# Reshaping a minibinder against RecX

Our target was the regulatory protein RecX from Legionellaceae.

Target sequence: MTKVFVAAVALLARREHGYEELAQKLTKKGFASADILVALTECQRLELQSDRRFVEILLRARIRQGYGPERVRNELRQKQVDRALLEQVLADDPVDWTAHALQVLQKKYKSLGPKTYAEQQKQKQFLLYRGFPNHTIAQAFEQRIDAINTSKHDEYS

Starting binder sequence: MIKKIAKELLKEIKKLYKEKGMTKETRDVLIAAYRRIVGYDDDVNVDKMSAEELMEKAAKNAKSDSDLEVLKFFAEVLK

Predicted complex (target, then binder):
Amino acid sequence: MTKVFVAAVALLARREHGYEELAQKLTKKGFASADILVALTECQRLELQSDRRFVEILLRARIRQGYGPERVRNELRQKQVDRALLEQVLADDPVDWTAHALQVLQKKYKSLGPKTYAEQQKQKQFLLYRGFPNHTIAQAFEQRIDAINTSKHDEYS
Amino acid sequence: MIKKIAKELLKEIKKLYKEKGMTKETRDVLIAAYRRIVGYDDDVNVDKMSAEELMEKAAKNAKSDSDLEVLKFFAEVLK
């Protein structure tokens, strides 16, 4: 085993890495780019490193932390991971981002209904900060209103 | 196909263990193979968990015969 491969495996033993992140860390350790390429190609062949697996892990972690899809896209862009991988992962196991946005609001504000226009805008800005796009935020507020109206309708049964 | 590559990884780990024993290098490769099975959950700390705790966590996540072979070797070297 080469010194570069040993260094790469030591990093991967601690956590999953995207290919480019791992290559940059090895460059900072002083390894030549040709040696890094050989070592990381071997890591990929042995499935010790996978950009797809990194996307899956990041996506799950950010959902658990109450973040939306734009946060995940931005982090993947910063780590130079192929955008198409996120779309493939989401196609294989779709996420209901509207339902997730509602759950994040409920945890933050304990109530589904804002009382004033100002409170509604504050809640929308919070979701924007969490990485939810405007169309998901609009759908989340629409679905909350529909759920309230359905519940009131059932009261006359 | 993916299963064959995992068997190649296990073969290299076994070779490294026989040649060098449980060095840091051998341990890092074994842990990387283990994490491929278990994933990178926050509640897995390979430095602080017993072999039995690690095996219980991995058994819940093993999905292939190659995964089980890696776990069997992990258990054997941790006796």

All the structures and binding outcomes here were computed rather than measured, so experiments might tell a different story.

## The binder's first two helices and the loop beyond

Let's begin with L9E, in helix 1 of the binder. Our model suggested that it hindered recognition of the target. The leucine had rested against target L46 and L48, and with glutamate there, the binder could not be placed with confidence. A charge between two greasy side chains was probably costly. The starting design stayed the running best.

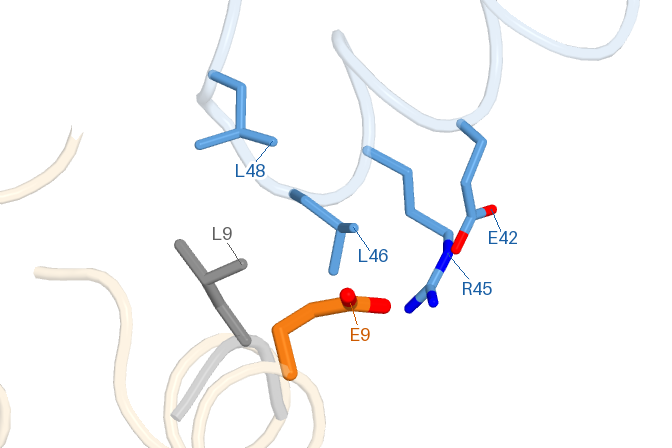
Binder change L9E laid onto the earlier pose, with the old side chain in gray, the new one in orange, and target E42, R45, L46 and L48 in blue. The close-ups each come from a single predicted structure, whose polar contacts are dashed; the description keeps to bonds found in a majority of the models.

The next change was R36W, in helix 2, and the predicted hold on the target was looser. The arginine had lain against target E47 and formed a salt bridge with it. Tryptophan offered plenty of surface but no positive charge, which may be why no reliable binding arrangement emerged.

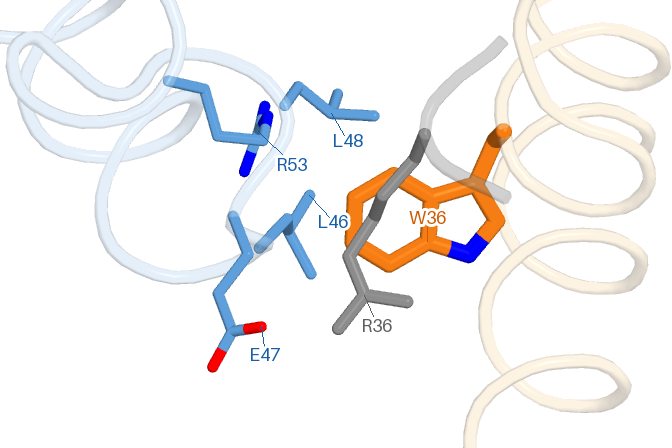
Binder change R36W, with target L46, E47, L48 and R53.

For R35L, one residue back, the predicted binding call was a loss. Binder R35 had touched target A13 and donated a hydrogen bond to its backbone. A leucine side chain could not supply that bond, a plausible cause, although the new complex was too uncertain to inspect.

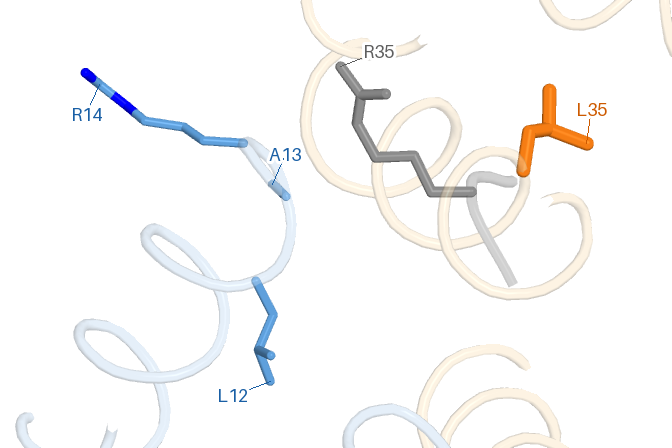
Binder change R35L laid onto the earlier pose, with target L12, A13 and R14.

Then came R36Q, which the model suggested also hindered recognition. You might have expected some relief, since binder R36 sat near the like charge of target R53. But glutamine also gave up the charge that paired with target E47, and the binder's placement became doubtful. Being polar was apparently not enough.

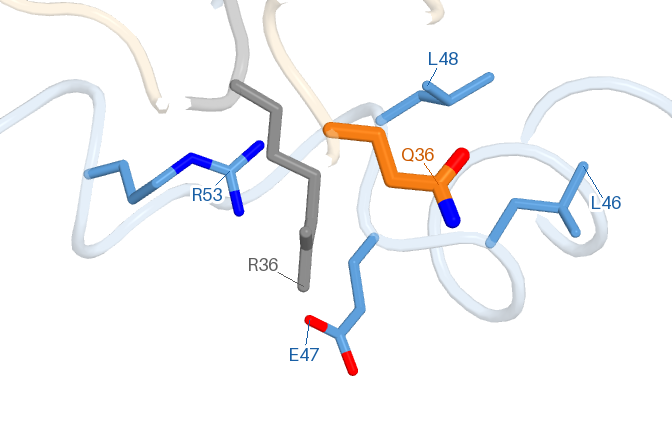
Binder change R36Q, with target L46, E47, L48 and R53.

With A32S, in the middle of helix 2, the computed hold loosened. The alanine had only grazed target V9, A13 and L48, yet the serine design had no dependable fit. All three neighbours were nonpolar, so a hydroxyl may have been shielded from water without finding a partner.

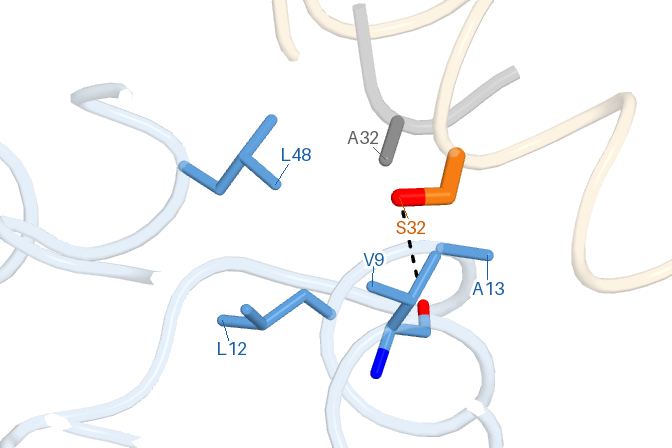
Binder change A32S, with target V9, L12, A13 and L48.

The modelled binding call for R36H was a loss, again without a convincing complex. Histidine, shorter than arginine and mostly neutral, was unlikely to preserve the salt bridge to target E47. Tryptophan, glutamine and histidine together suggested that this position needed a long, positively charged side chain.

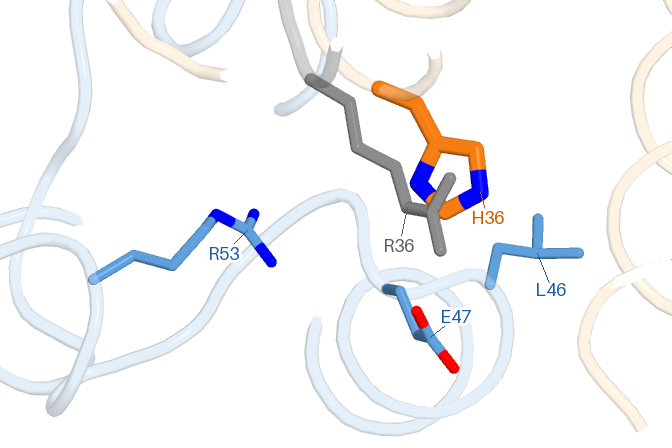
Binder change R36H, with target L46, E47 and R53.

Now to the loop after helix 2, where our model suggested that Y40F did not appreciably affect recognition. The tyrosine had contacted target R15, E16 and I57 and hydrogen bonded to the backbone of target L12. Phenylalanine kept only R15 and E16, so the hydroxyl seemed dispensable. The change was not carried forward.

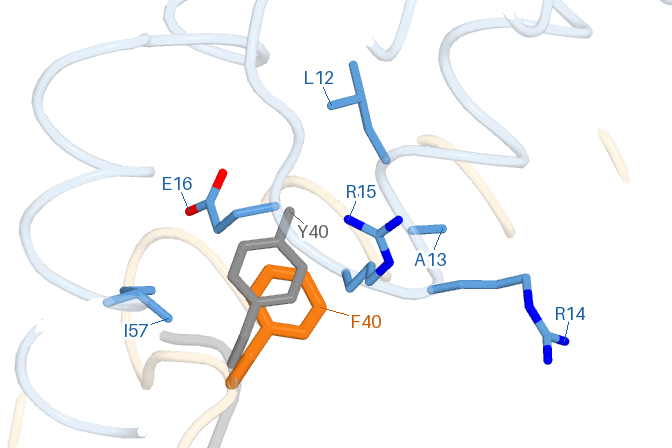
Binder change Y40F, with target L12, A13, R14, R15, E16 and I57.

Back on helix 2, R35A gave a looser predicted hold. Alanine had neither the reach nor the donor groups for arginine's bond to the backbone of target A13, and the binder found no clear placement. Since leucine had also fared poorly, the missing bond was a likely common thread.

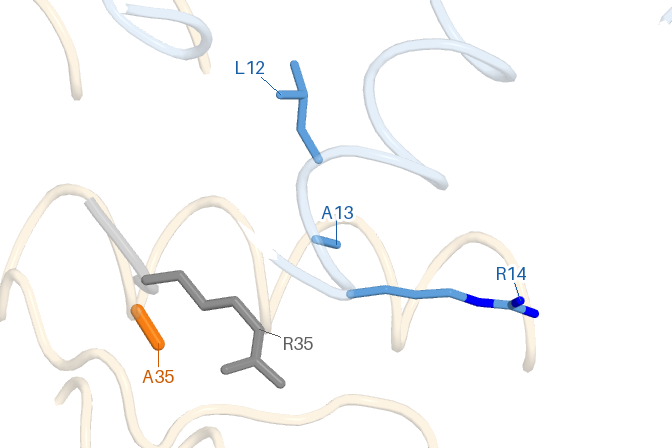
Binder change R35A, with target L12, A13 and R14.

For L9M, in helix 1, the computed binding call was a loss. Methionine was still hydrophobic, but leucine's contacts with target L46 and L48 gave way to an unresolved complex. With glutamate also disfavored, leucine's branched shape may have mattered along with its greasiness.

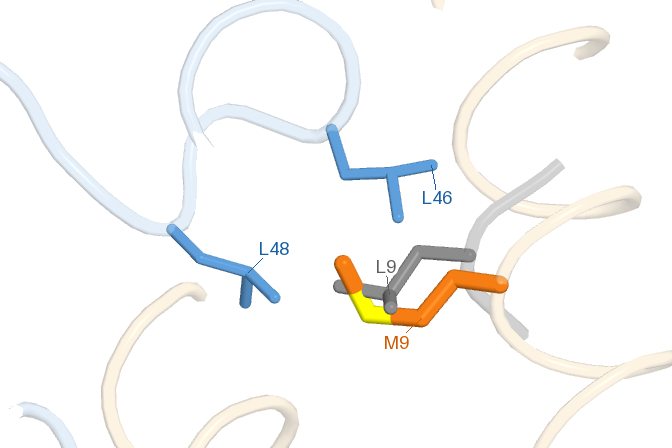
Binder change L9M, with target L46 and L48.

The model suggested that N45D, in the binder's loop, left recognition about the same. Neither asparagine nor aspartate made a lasting contact with the target, so the added charge presumably had little to act on. The running best stayed as it was.

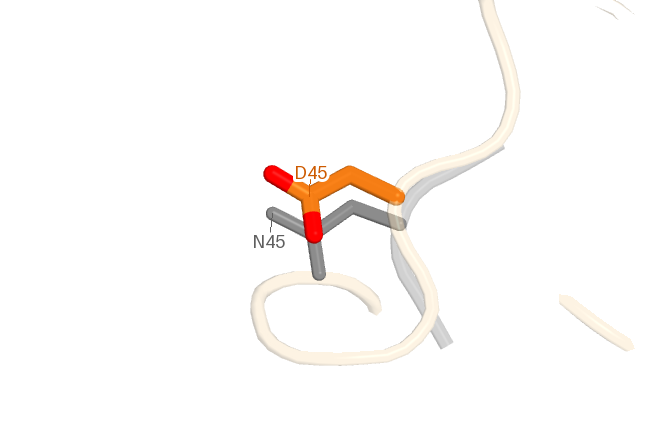
Binder change N45D, with no target residue close enough to be drawn.

With I5M, in helix 1, the predicted hold was neither tighter nor looser. Isoleucine had met target L46 and E47, while methionine met only L46. The position seemed to tolerate a different hydrophobic shape, and the starting design remained the running best.

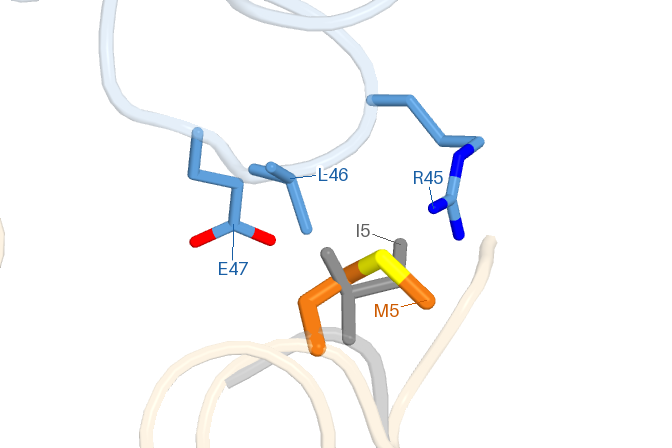
Binder change I5M, with target R45, L46 and E47.

## Where helices 2 and 4 met the target

For D28A, in helix 2, the predicted binding call was a large gain. Both aspartate and alanine sat against target A10, so what differed? A carboxylate beside a methyl group had probably paid a price for shedding water, and alanine removed that cost.

The effects also spread. In helix 4, binder E69 gained a salt bridge with target R45 and a contact with target L46, and binder F73 reached target F5. Meanwhile, binder L9 lost touch with target L48. These shifts may have contributed too. The D28A design became the running best and the basis for what followed.

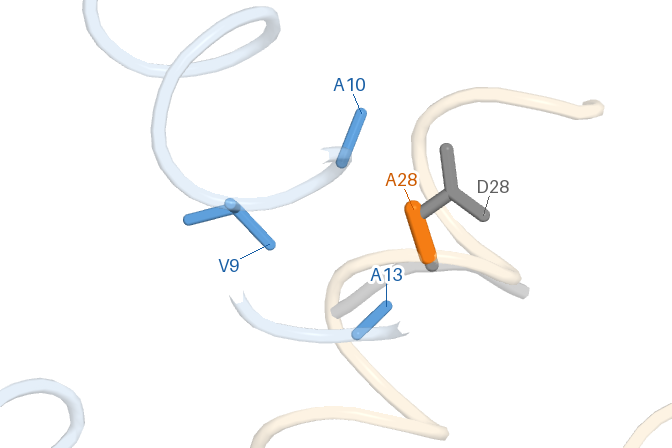
Binder change D28A, with target V9, A10 and A13.

Our model suggested that F73V, in helix 4, hindered recognition. Valine still touched target F5 and L46, as phenylalanine had, though binder V29 lost its contact with target M1. The local partners alone did not explain the result, but a small side chain may have covered them less fully than a ring. F73 stayed.

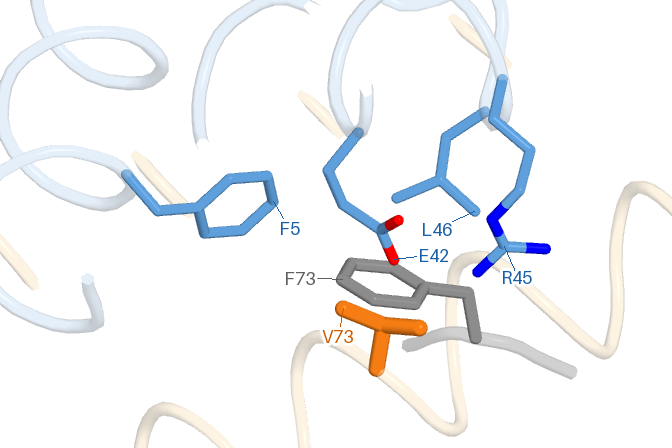
Binder change F73V, with target F5, E42, R45 and L46.

Next was A32L, in helix 2, and the modelled hold was about unchanged. Where alanine had made only glancing contacts, leucine pressed against target V9, L12, A13 and L48. However, binder I31 lost target A13, binder R36 lost target L48, and binder Y40 lost target R15. The extra bulk seemed to cost its neighbours about as much as it brought, and it was not kept.

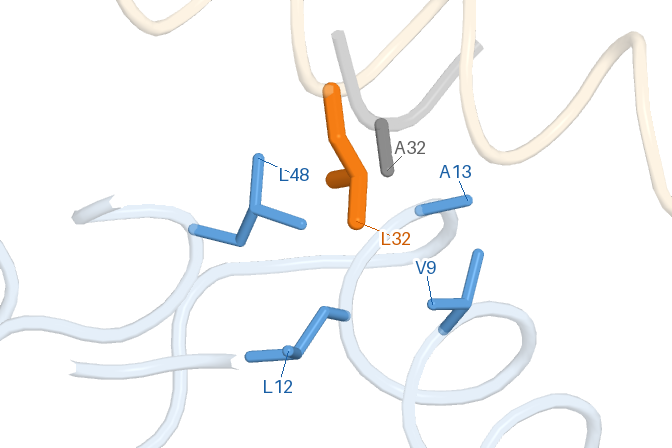
Binder change A32L, with target V9, L12, A13 and L48.

The computed binding call for F73Y was a loss. Tyrosine kept target F5 and L46 and added target E42. Binder F74 also picked up target F5 and L48, while binder V29 lost target V9. Notice that additional contacts did not make a better design. Perhaps the hydroxyl sat awkwardly at this largely nonpolar patch, which preferred phenylalanine to both a smaller and a more polar residue.

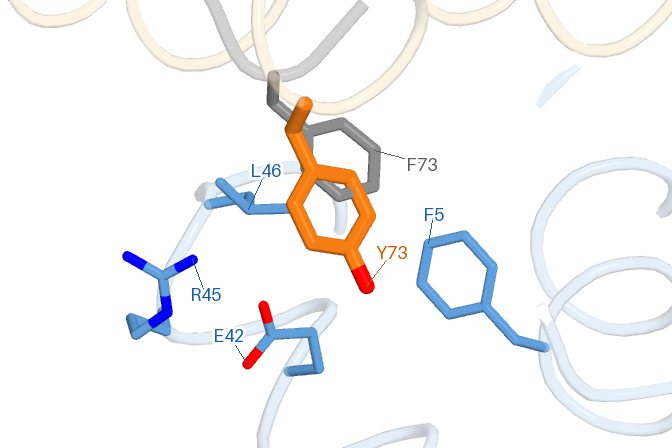
Binder change F73Y, with target F5, E42, R45 and L46.

With S66V, also in helix 4, the predicted hold was far looser. Serine had merely brushed target E47 and valine had no consistent partner, but the whole binder shifted. Binder R36 lost its hydrogen bond to the backbone of target L46 and its contact with target L48, and binder E69 lost its salt bridge to target R45.

In exchange, binder E8 paired with target R45, binder L9 met target L48, and binder Y40 bonded to the backbone of target L12, all as in the starting design. Serine may therefore have helped the binder settle into its newer arrangement. D28A remained the running best.

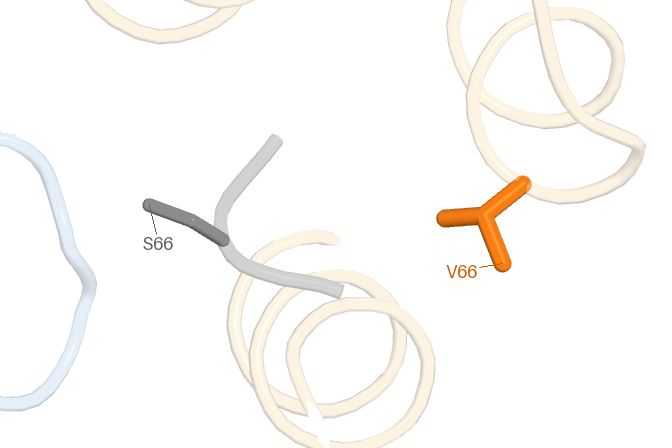
Binder change S66V, with the old binder laid onto the new pose and no target residue close enough to be drawn.

## Helix 2 along the target's first helix

For R35M, the modelled binding call was a large loss. In the running best, R35 still bonded to the backbone of target A13, and with methionine no trustworthy complex emerged. Methionine had much of arginine's length but, like leucine and alanine, no side-chain donor. All three pointed toward a need for arginine's charged, hydrogen-bonding tip.

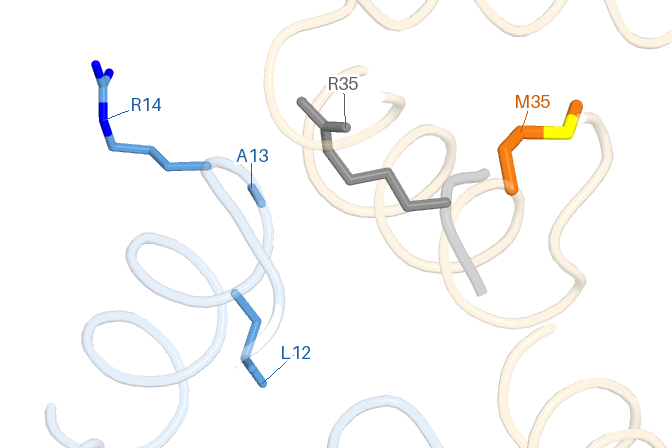
Binder change R35M laid onto the earlier pose, with target L12, A13 and R14.

Our model suggested that V29L enhanced recognition. Valine had touched target M1 and V9, whereas leucine touched only V9. Elsewhere, binder R36 and Y40 gained hydrogen bonds to the backbones of target E47 and L12, respectively, and binder V70 reached target L48, while binder E69 lost target L46. Leucine, longer and generally more comfortable in a helix, may have seated helix 2 better. D28A/V29L became the running best.

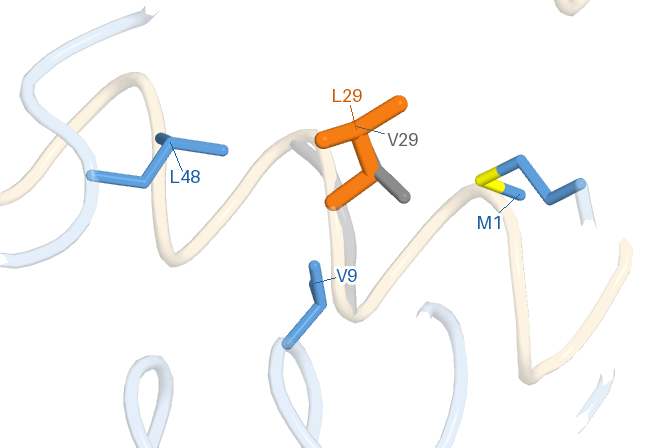
Binder change V29L, with target M1, V9 and L48.

With A32V, the predicted hold was tighter. Alanine had by now been resting on target A13 alone, and valine reached target L12, A13 and L48. The backbone of binder Y40 gained a hydrogen bond to target R60, and binder V70 met target L46. Binder R35 lost its packing against target A13, and binder R36 lost both its bond to the backbone of target E47 and its contact with target L48.

Valine plausibly filled this nonpolar space without serine's polarity or leucine's bulk, although those two were tried in different backgrounds. The change was kept.

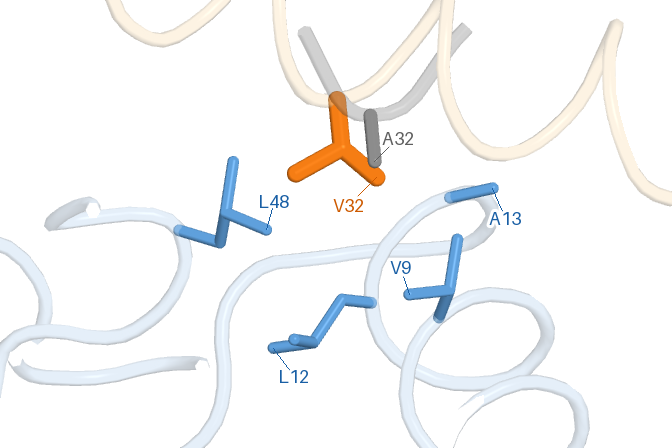
Binder change A32V, with target V9, L12, A13 and L48.

## The interface as a whole

The best design overall was D28A/V29L/A32V, predicted to bind far better than the start, with a confidently modelled interface.

Final binder sequence: MIKKIAKELLKEIKKLYKEKGMTKETRALLIVAYRRIVGYDDDVNVDKMSAEELMEKAAKNAKSDSDLEVLKFFAEVLK

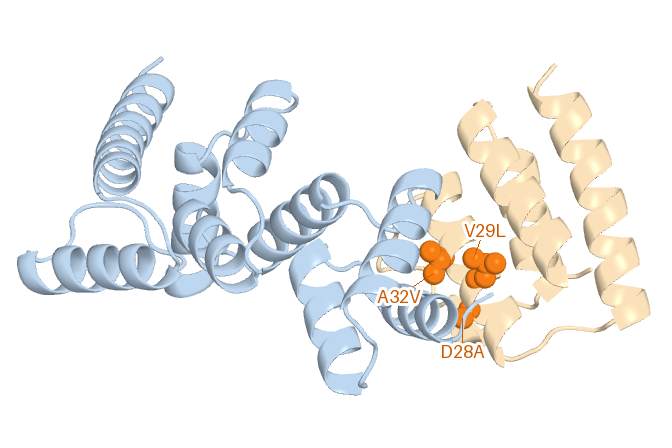
The whole final complex, with the target in pale blue, the binder in pale orange, and side chains that differ from the start as orange spheres.

So what did this target want from a binder? The predictions favored a nonpolar face on helix 2, sized to fit target V9, A10, L12, A13 and L48. That meant alanine at binder position 28, leucine at 29 and valine at 32, alongside I31. They also favored arginine at binder position 35, for the backbone of target A13, and at 36, for the charge of target E47 and the backbone of target L46.

On helix 4, they favored phenylalanine at 73, against target F5 and L46, and serine over valine at 66. Binder Y40 in the loop could be either tyrosine or phenylalanine when tested. Salt bridges from binder E69 to target R45 and from binder D42 to target R64 rounded out the interface, with packing from binder E25, V70 and V77, though none of these was varied.

The predictions argued against charged or polar groups facing the nonpolar patches, against uncharged replacements for either arginine, and against shrinking binder F73 or adding a hydroxyl to it. In the starting design, they also disfavored replacing binder L9. Above all, they favored hydrophobic side chains that fitted the available space, with both arginines left in place.